Designing a minibinder against ribosomal protein uL16c

The target is uL16c, a protein of the chloroplast ribosome's large subunit. The binding site spans strands, neighboring loops and part of a helix.

Target sequence: MLSPKRTRFRKQHRGRMKGISSRGNHISFGKYALQALEPAWITSRQIEAGRRAMTRNARRGGKIWVRIFPDKPVTLRPAETRMGSGKGSPEYWVAVVKPGRILYEMGGVTENIARRAISLAASKMPKRTQFIIS

Starting binder, 80 residues with two helices: GEEEKEAKREKKIEKALKKVRKEQRADIKELRKVFDAYMAALEKKEGYDEAQAIYDEYVKIREAIHKKYKEKYARVFAIP

Predicted starting complex, target first:
Amino acid sequence: MLSPKRTRFRKQHRGRMKGISSRGNHISFGKYALQALEPAWITSRQIEAGRRAMTRNARRGGKIWVRIFPDKPVTLRPAETRMGSGKGSPEYWVAVVKPGRILYEMGGVTENIARRAISLAASKMPKRTQFIIS
Amino acid sequence: GEEEKEAKREKKIEKALKKVRKEQRADIKELRKVFDAYMAALEKKEGYDEAQAIYDEYVKIREAIHKKYKEKYARVFAIP
């Protein structure tokens, strides 16, 4: 073994998952990424729309990584006419993101393809985002 | 009368909604485990293909859950 100190290994299952999830601000897998510029609640539908836009535009050989999961349930406000009783709007789920969070990554494509694909994914997001390169 | 019948229907609907919401949360909790497996696979050296297969399964399960609960909510609001 090159290093007898395995502190990082020992913590990687618990602390690293917490910290990395909170600080997912760097490209980890691909060469290109979509990064949040503002705090946002991004719905499951928005996440899927962005992924589909990137997939359609990645052509053959492109790889796409999704970095966020919509883990926060949100109850819709009751609308008097939405449900017969005026109650019980369906819940939906959001990913809570802070500025700097990587939303998607892309690799195995040219920069021109990546810019187009990620721009279309950006158009599905509720808040400002930017294209970044590793 | 009619107002009492409608009040009883609304009470039944509210009780059924609470049950369906509880079931949905449990299913989403299980779905989260699949997403966690995807993230864990991404950290492995062999990475992408395993993670992508898990992500594809995650999408299938997620769509099934959405469809399941769309139907369940519709049934709740059809209670006579």
């Amino acid at each position: 073994m090159l290093s007898p100190k395995r502190t990082r290994f020992r913590k990687q299952h618990r602390g690293r998952m917490k910290g990395i999830s909170s600080r997912g601000n760097h490209i980890s897998f691909g060469k290109y990424a979509l990064q949040a510029l503002e705090p946002a609640w991004i719905t499951s539908r928005q996440i899927e729309a962005g992924r589909r836009a990137m997939t359609r535009n990645a052509r053959r050989g492109g790889k796409i990584w999704v970095r966020i999961f919509p883990d926060k349930p949100v109850t819709l406000r009751p609308a008097e006419t939405r449900m017969g009783s005026g109650k019980g709007s369906p819940e939906y789920w959001v990913a809570v993101v802070k500025p700097g969070r990587i939303l998607y990554e892309m690799g195995g494509v040219t920069e021109n393809i990546a810019r187009r694909a990620i721009s279309l994914a950006a158009s599905k997001m509720p808040k400002r985002t930017q294209f970044i390169i590793s | 009368g009619e107002e009492e019948k409608e009040a009883k229907r609304e009470k039944k609907i509210e009780k059924a909604l609470k049950k369906v919401r509880k079931e949905q949360r449990a299913d989403i909790k299980e779905l989260r485990k699949v997403f966690d497996a995807y993230m864990a696979a991404l950290e492995k050296k062999e990475g992408y293909d395993e993670a992508q297969a898990i992500y594809d399964e995650y999408v299938k399960i997620r769509e099934a859950i959405h469809k399941k609960y769309k139907e369940k909510y519709a049934r709740v609001f059809a209670i006579p």

All structures here are computed rather than measured, as is each verdict on whether binding rises, falls or holds. Every swap is made in the binder and compared with the baseline, the best design so far. Swaps carry forward only when they set a new baseline.

1. V59, on binder helix 2, only grazes target E48. Would you keep V59R or drop it? Result: Either way; predicted binding doesn't shift. The arginine forms a salt bridge with target E48 but also approaches target R51, so attraction and repulsion may cancel.

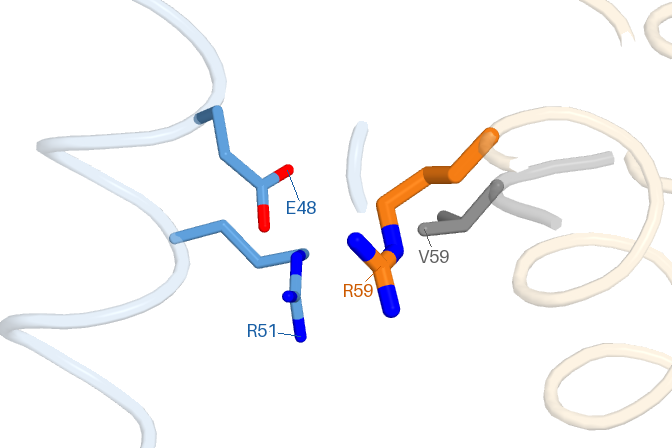
V59R with the old side chain in gray, the new one in orange, and target E48 and R51 in blue. The close-ups each come from a single predicted structure, whose polar contacts are dashed; the text goes by what most predictions agree on, which may be fewer bonds.

2. L42, on binder helix 1, rests against target F29 and W65. Before L42F goes on the order sheet, does it hurt binding? Result: No, it is predicted to be essentially neutral. Phenylalanine meets the same aromatic pair, apparently offering nothing beyond leucine.

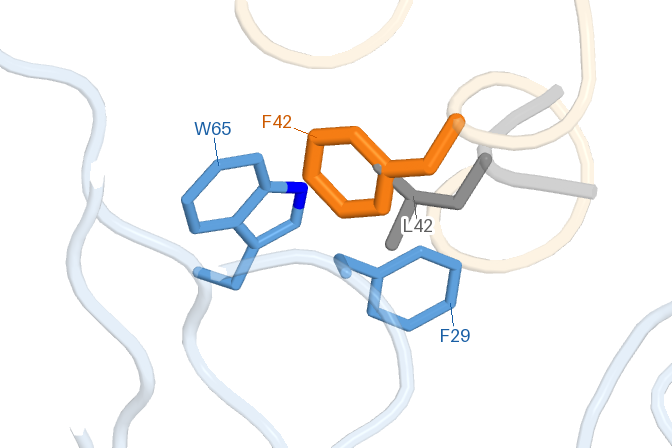
L42F beside target F29 and W65.

3. I28, on binder helix 1, contacts target W93. Should you expect I28L to boost binding? Result: No, expect a decline. The variant cannot be placed reliably on the target, so its contacts are unknown. Both residues are hydrophobic and equal in size, which suggests that branching matters here.

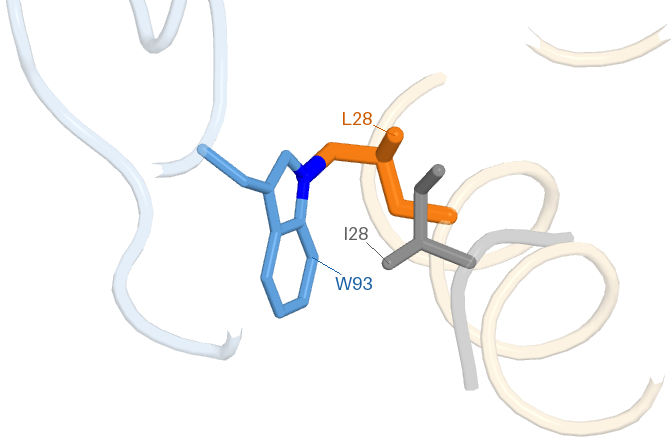
I28L beside target W93.

4. On binder helix 2, Y48 lies against target K63 and W65 and hydrogen-bonds to the target's I64 backbone. Binder Y58 meets target F69. Would you keep Y48I/Y58H or drop it? Result: Drop it; predicted binding suffers. The modelled complex is too uncertain to interpret. Isoleucine lacks tyrosine's hydroxyl and histidine has a smaller ring, but neither swap can be blamed individually.

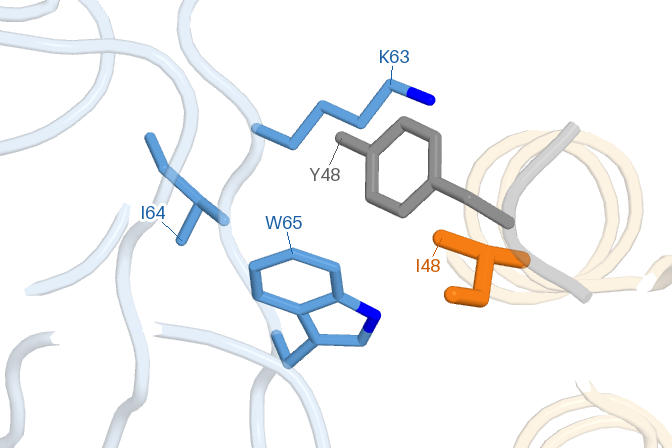
Y48I beside target K63, I64 and W65.

5. Binder L42 sits against target F29 and W65. Before you order L42G, does it hurt binding? Result: No, it helps greatly in the prediction and sets a new baseline. Glycine scarcely reaches either ring, but contacts appear elsewhere: binder M39 meets target R67, while binder Q52 and H66 hydrogen-bond to the target's I64 backbone and W93, respectively. Removing the side chain may let both helices settle better.

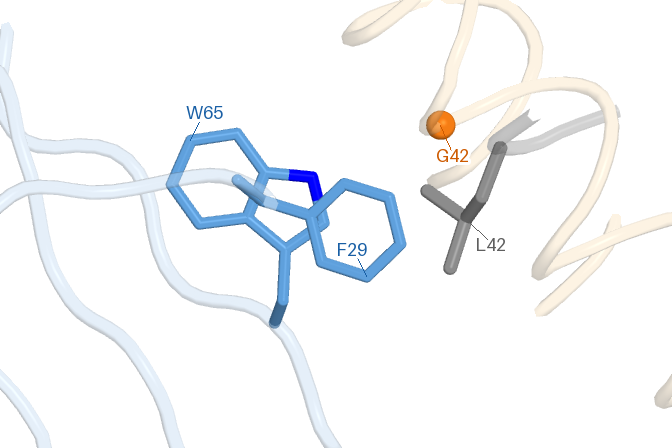
L42G beside target F29 and W65.

6. L31, on binder helix 1, leans on target F69. Should you expect L31A to boost binding? Result: No, expect it to weaken. Alanine only brushes the ring, probably leaving that hydrophobic surface poorly covered.

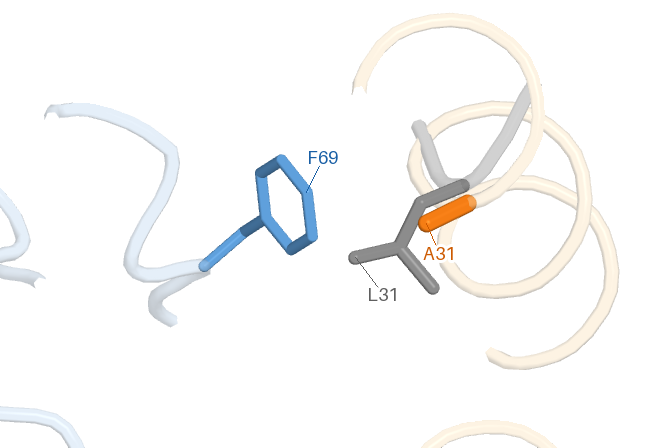
L31A beside target F69.

7. H66, on binder helix 2, both touches and hydrogen-bonds to target W93. Is H66Y one to keep or drop? Result: Either; computed binding holds steady. Tyrosine contacts target S44 and W93 without the hydrogen bond, and binder Y48 loses its packing against target I64. The gains and losses may balance.

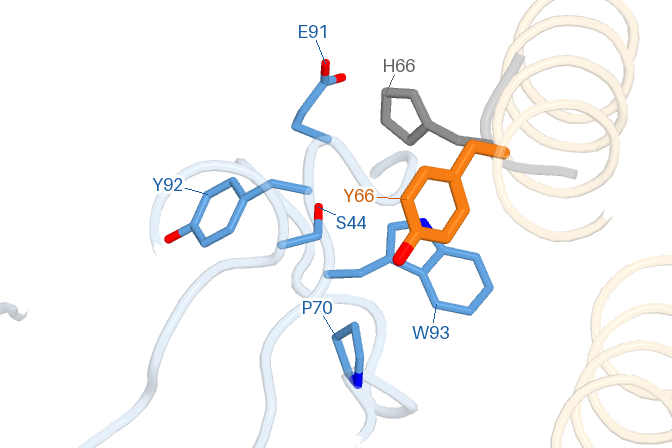
H66Y among target S44, P70, E91, Y92 and W93.

8. R32, on binder helix 1, lies along target F69 and forms a salt bridge with target D71. Before R32I is ordered, does it hurt binding? Result: Yes, predicted binding suffers. Isoleucine retains the ring contact, but the salt bridge disappears and the binder shifts. The charge pair probably helps hold it in position.

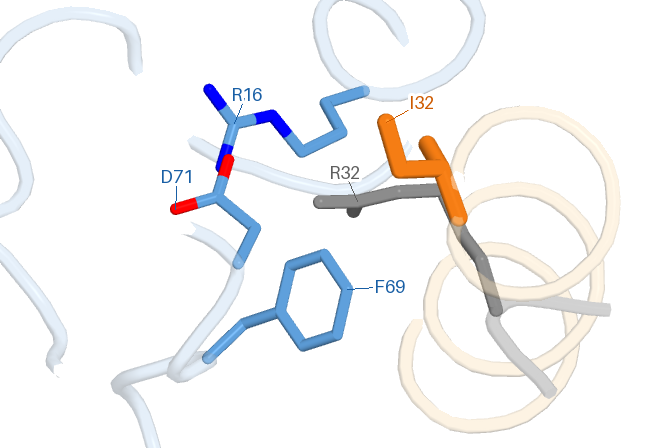
R32I beside target R16, F69 and D71.

9. M39, on binder helix 1, touches target F29 and R67; I65, on binder helix 2, touches target W93. Should you expect M39L/I65L to boost binding? Result: Yes, a boost is predicted, and both swaps join the baseline. Binder L39 retains target F29, and binder L65 retains target W93. Binder Q24 gains a hydrogen bond to target E91, and binder L31 and R62 reach target W93 and S44, respectively, although binder H66 loses its hydrogen bond. Better overall packing may explain the gain, which cannot be assigned to either swap alone.

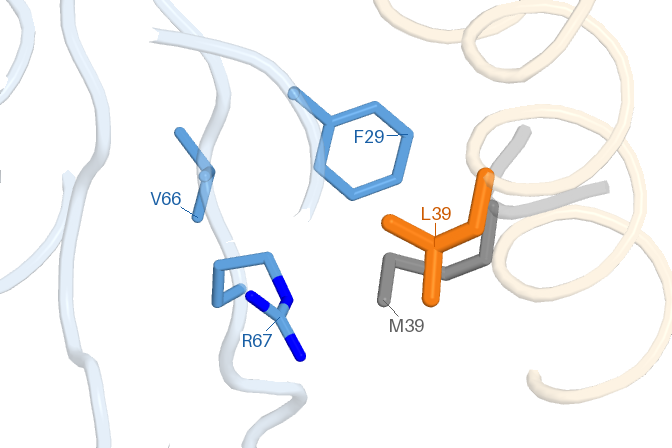
M39L beside target F29, V66 and R67.

10. A74, near the end of binder helix 2, just brushes target K87. Would you keep A74K or drop it? Result: Either way; modelled binding is about the same. The new lysine finds no lasting partner and probably faces solvent. Binder F77 gains contacts with target T75 and S89, without evident benefit.

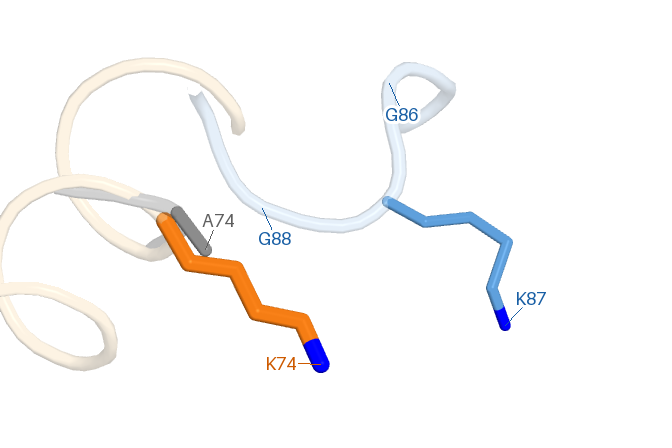
A74K beside target G86, K87 and G88.

11. R9, early in binder helix 1, has no consistent contact with the target. Before you order R9K, does it hurt binding? Result: No, the prediction is essentially neutral. Lysine keeps the positive charge and is equally unengaged, so the interface probably sees little difference.

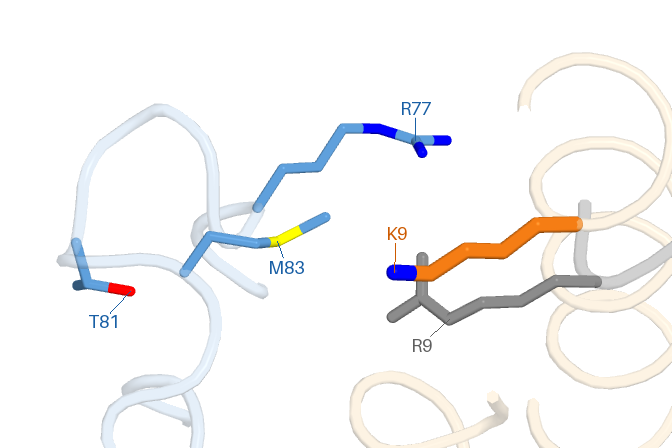
R9K with target R77, T81 and M83.

12. Y58, on binder helix 2, rests on target F69. Should you expect a boost from Y58W? Result: No, expect binding to decline. Tryptophan reaches target P70 as well, and binder H66 and Y73 gain contacts. However, binder Q24 loses its hydrogen bond to target E91, while binder I28 and L31 part from target F69 and W93, respectively. The larger ring may disturb how helix 1 sits.

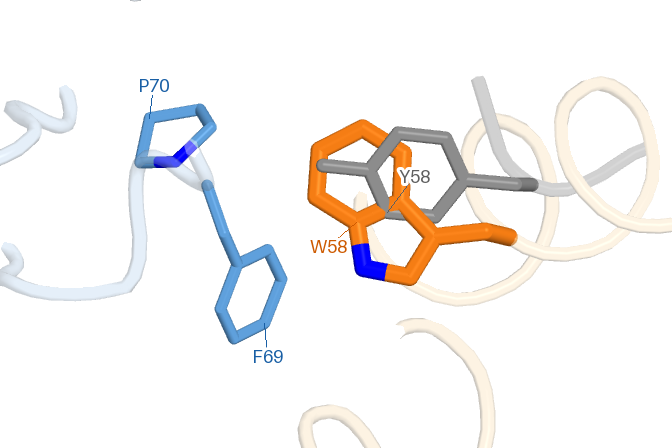
Y58W beside target F69 and P70.

13. Binder I28 nestles among target F69, D71, P73 and W93. Q52, on binder helix 2, hydrogen-bonds to the target's I64 backbone. Would you keep I28E/Q52S or drop it? Result: Drop it; predicted binding falls sharply. Glutamate hardly engages the pocket, serine makes no stable contact, and the binder moves, trading helix 1 contacts for others on helix 2. A negative charge probably suits this largely hydrophobic pocket poorly, especially beside target D71, though this design cannot separate the swaps.

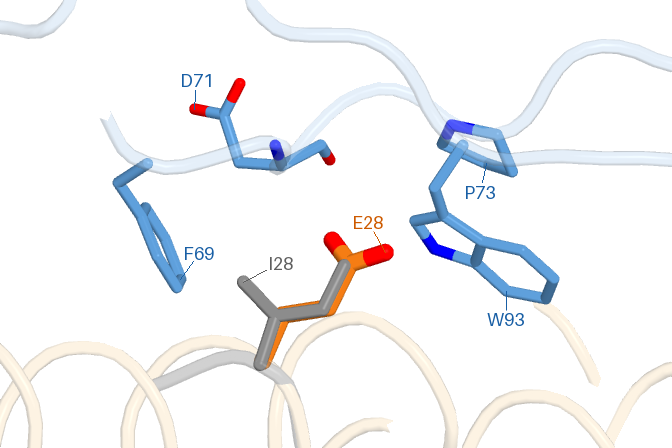
I28E among target F69, D71, P73 and W93.

14. Binder G42 scarcely meets target F29 and W65, while Y69, on binder helix 2, grazes target E91. Before G42I/Y69H goes on the order sheet, does it hurt binding? Result: Yes, a large loss is predicted. Isoleucine contacts both rings and histidine reaches target W93, but the binder shifts. Its Q24, I28 and L39 lose interactions with target E91, F69 and F29, respectively. Restored bulk at position 42 could undo the benefit seen in design 5, although Y69H may contribute.

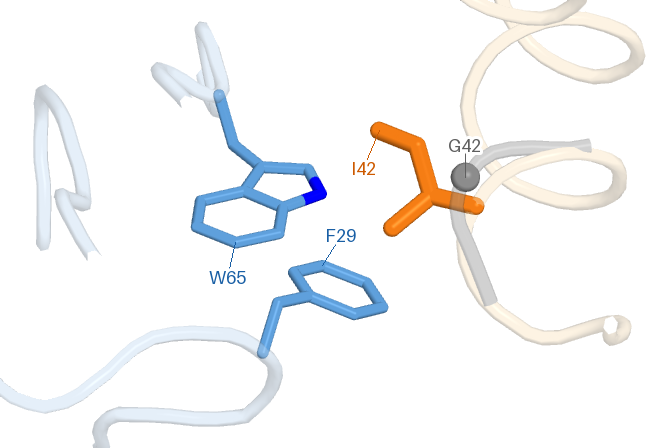
G42I beside target F29 and W65, with the old binder superimposed on the new pose.

15. F35, on binder helix 1, spans target R67, I68 and F69. Should you expect F35L to boost binding? Result: No, expect a decline. Leucine holds only target F69, and the binder repositions, losing contacts at its Q24 and I28 while its E6 and E10 reach target R82. The broad phenyl ring seems to help seat the helix.

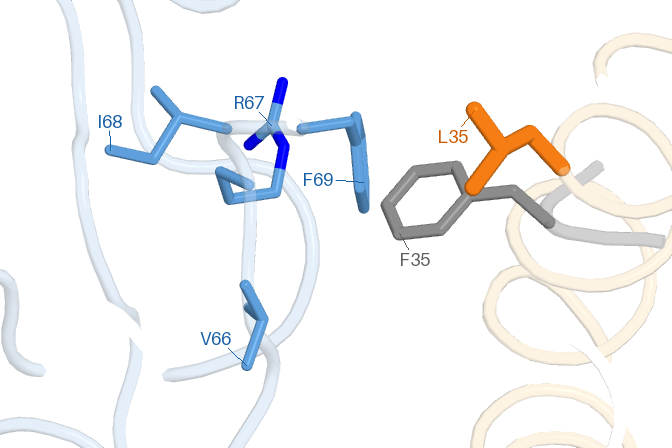
F35L beside target V66, R67, I68 and F69.

16. Q24, on binder helix 1, touches target P73 and hydrogen-bonds to target E91. Would you keep Q24E or drop it? Result: Keep it; predicted binding improves, making this the baseline. Glutamate stays against target P73 and now hydrogen-bonds to target W93, while binder F77 picks up target S89. A carboxylate is a good acceptor for the indole NH, which may outweigh repulsion from nearby target E91.

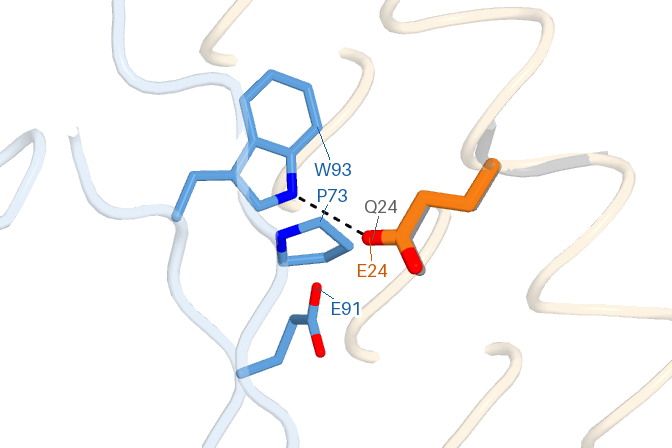
Q24E beside target P73, E91 and W93.

17. Binder R9 still lacks a regular partner on the target. Before R9P is ordered, does it hurt binding? Result: No, computed binding is essentially unchanged. Proline makes no lasting contact either, and binder F77 lets go of target S89. Proline usually disrupts helices, but this position may be far enough from the main interface to tolerate it.

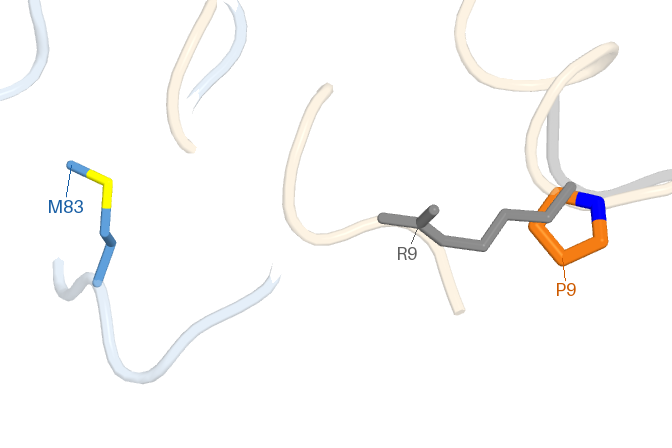
R9P with target M83.

18. Binder Q52 hydrogen-bonds to the backbone of target I64. Should you expect Q52V to boost binding? Result: No, expect no change. Valine loses that bond and forms no stable replacement, so the bond appears dispensable, perhaps because binder Y48 engages the same residue's backbone.

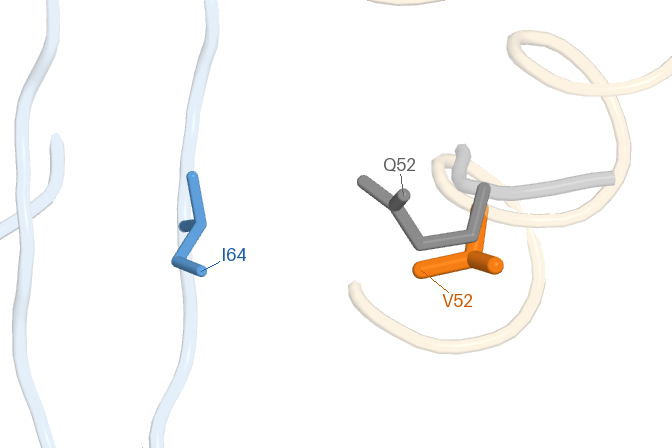
Q52V beside target I64.

19. F77, at the end of binder helix 2, lies against target loop residues R77, P78 and S89. Would you keep F77Y or drop it? Result: Either way; predicted binding stays level. Tyrosine retains only target P78, and binder R62 and Y73 lose their packing with target S44 and T75, respectively. The contacts do not explain why these losses cost so little.

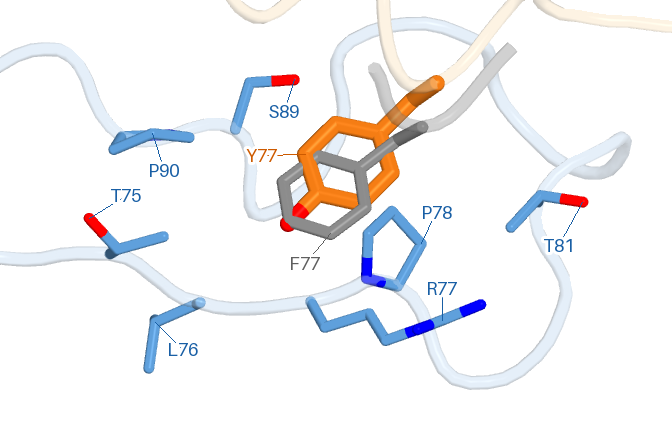
F77Y among target residues including T75, R77, P78 and S89.

The best design overall is design 16, which carries Q24E/M39L/L42G/I65L. It is predicted to bind far better than the starting binder, and its interface is modelled with confidence.

Final sequence: GEEEKEAKREKKIEKALKKVRKEERADIKELRKVFDAYLAAGEKKEGYDEAQAIYDEYVKIREALHKKYKEKYARVFAIP

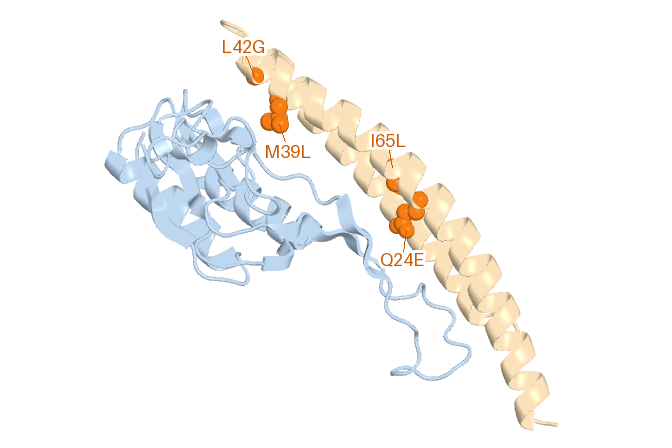
The final complex, with the target in pale blue, the binder in pale orange, and side chains that differ from the start as orange spheres.

The predictions favor a binder that covers target F69 and W93 with well-fitted hydrophobic side chains: isoleucine at binder position 28, leucine at 31 and phenylalanine at 35. Polar partners border this patch, with binder R32 pairing with target D71 and binder E24 accepting a hydrogen bond from target W93. Opposite target F29 and W65, glycine is favored at binder position 42. The binder's Y48 and Y58 are worth retaining, though Y48 was changed only in a pair, and its L39 and L65 are supported only together.

The predictions argue against bulk at binder position 42, smaller side chains at 31 or 35, loss of the salt bridge at 32, tryptophan at 58, and altered branching or, probably, negative charge at 28. Binder positions 9, 52, 59, 66, 74 and 77 tolerate the single swaps tried. Above all, the models favor side chains that let both helices sit well on the target, even when a larger residue would touch more locally.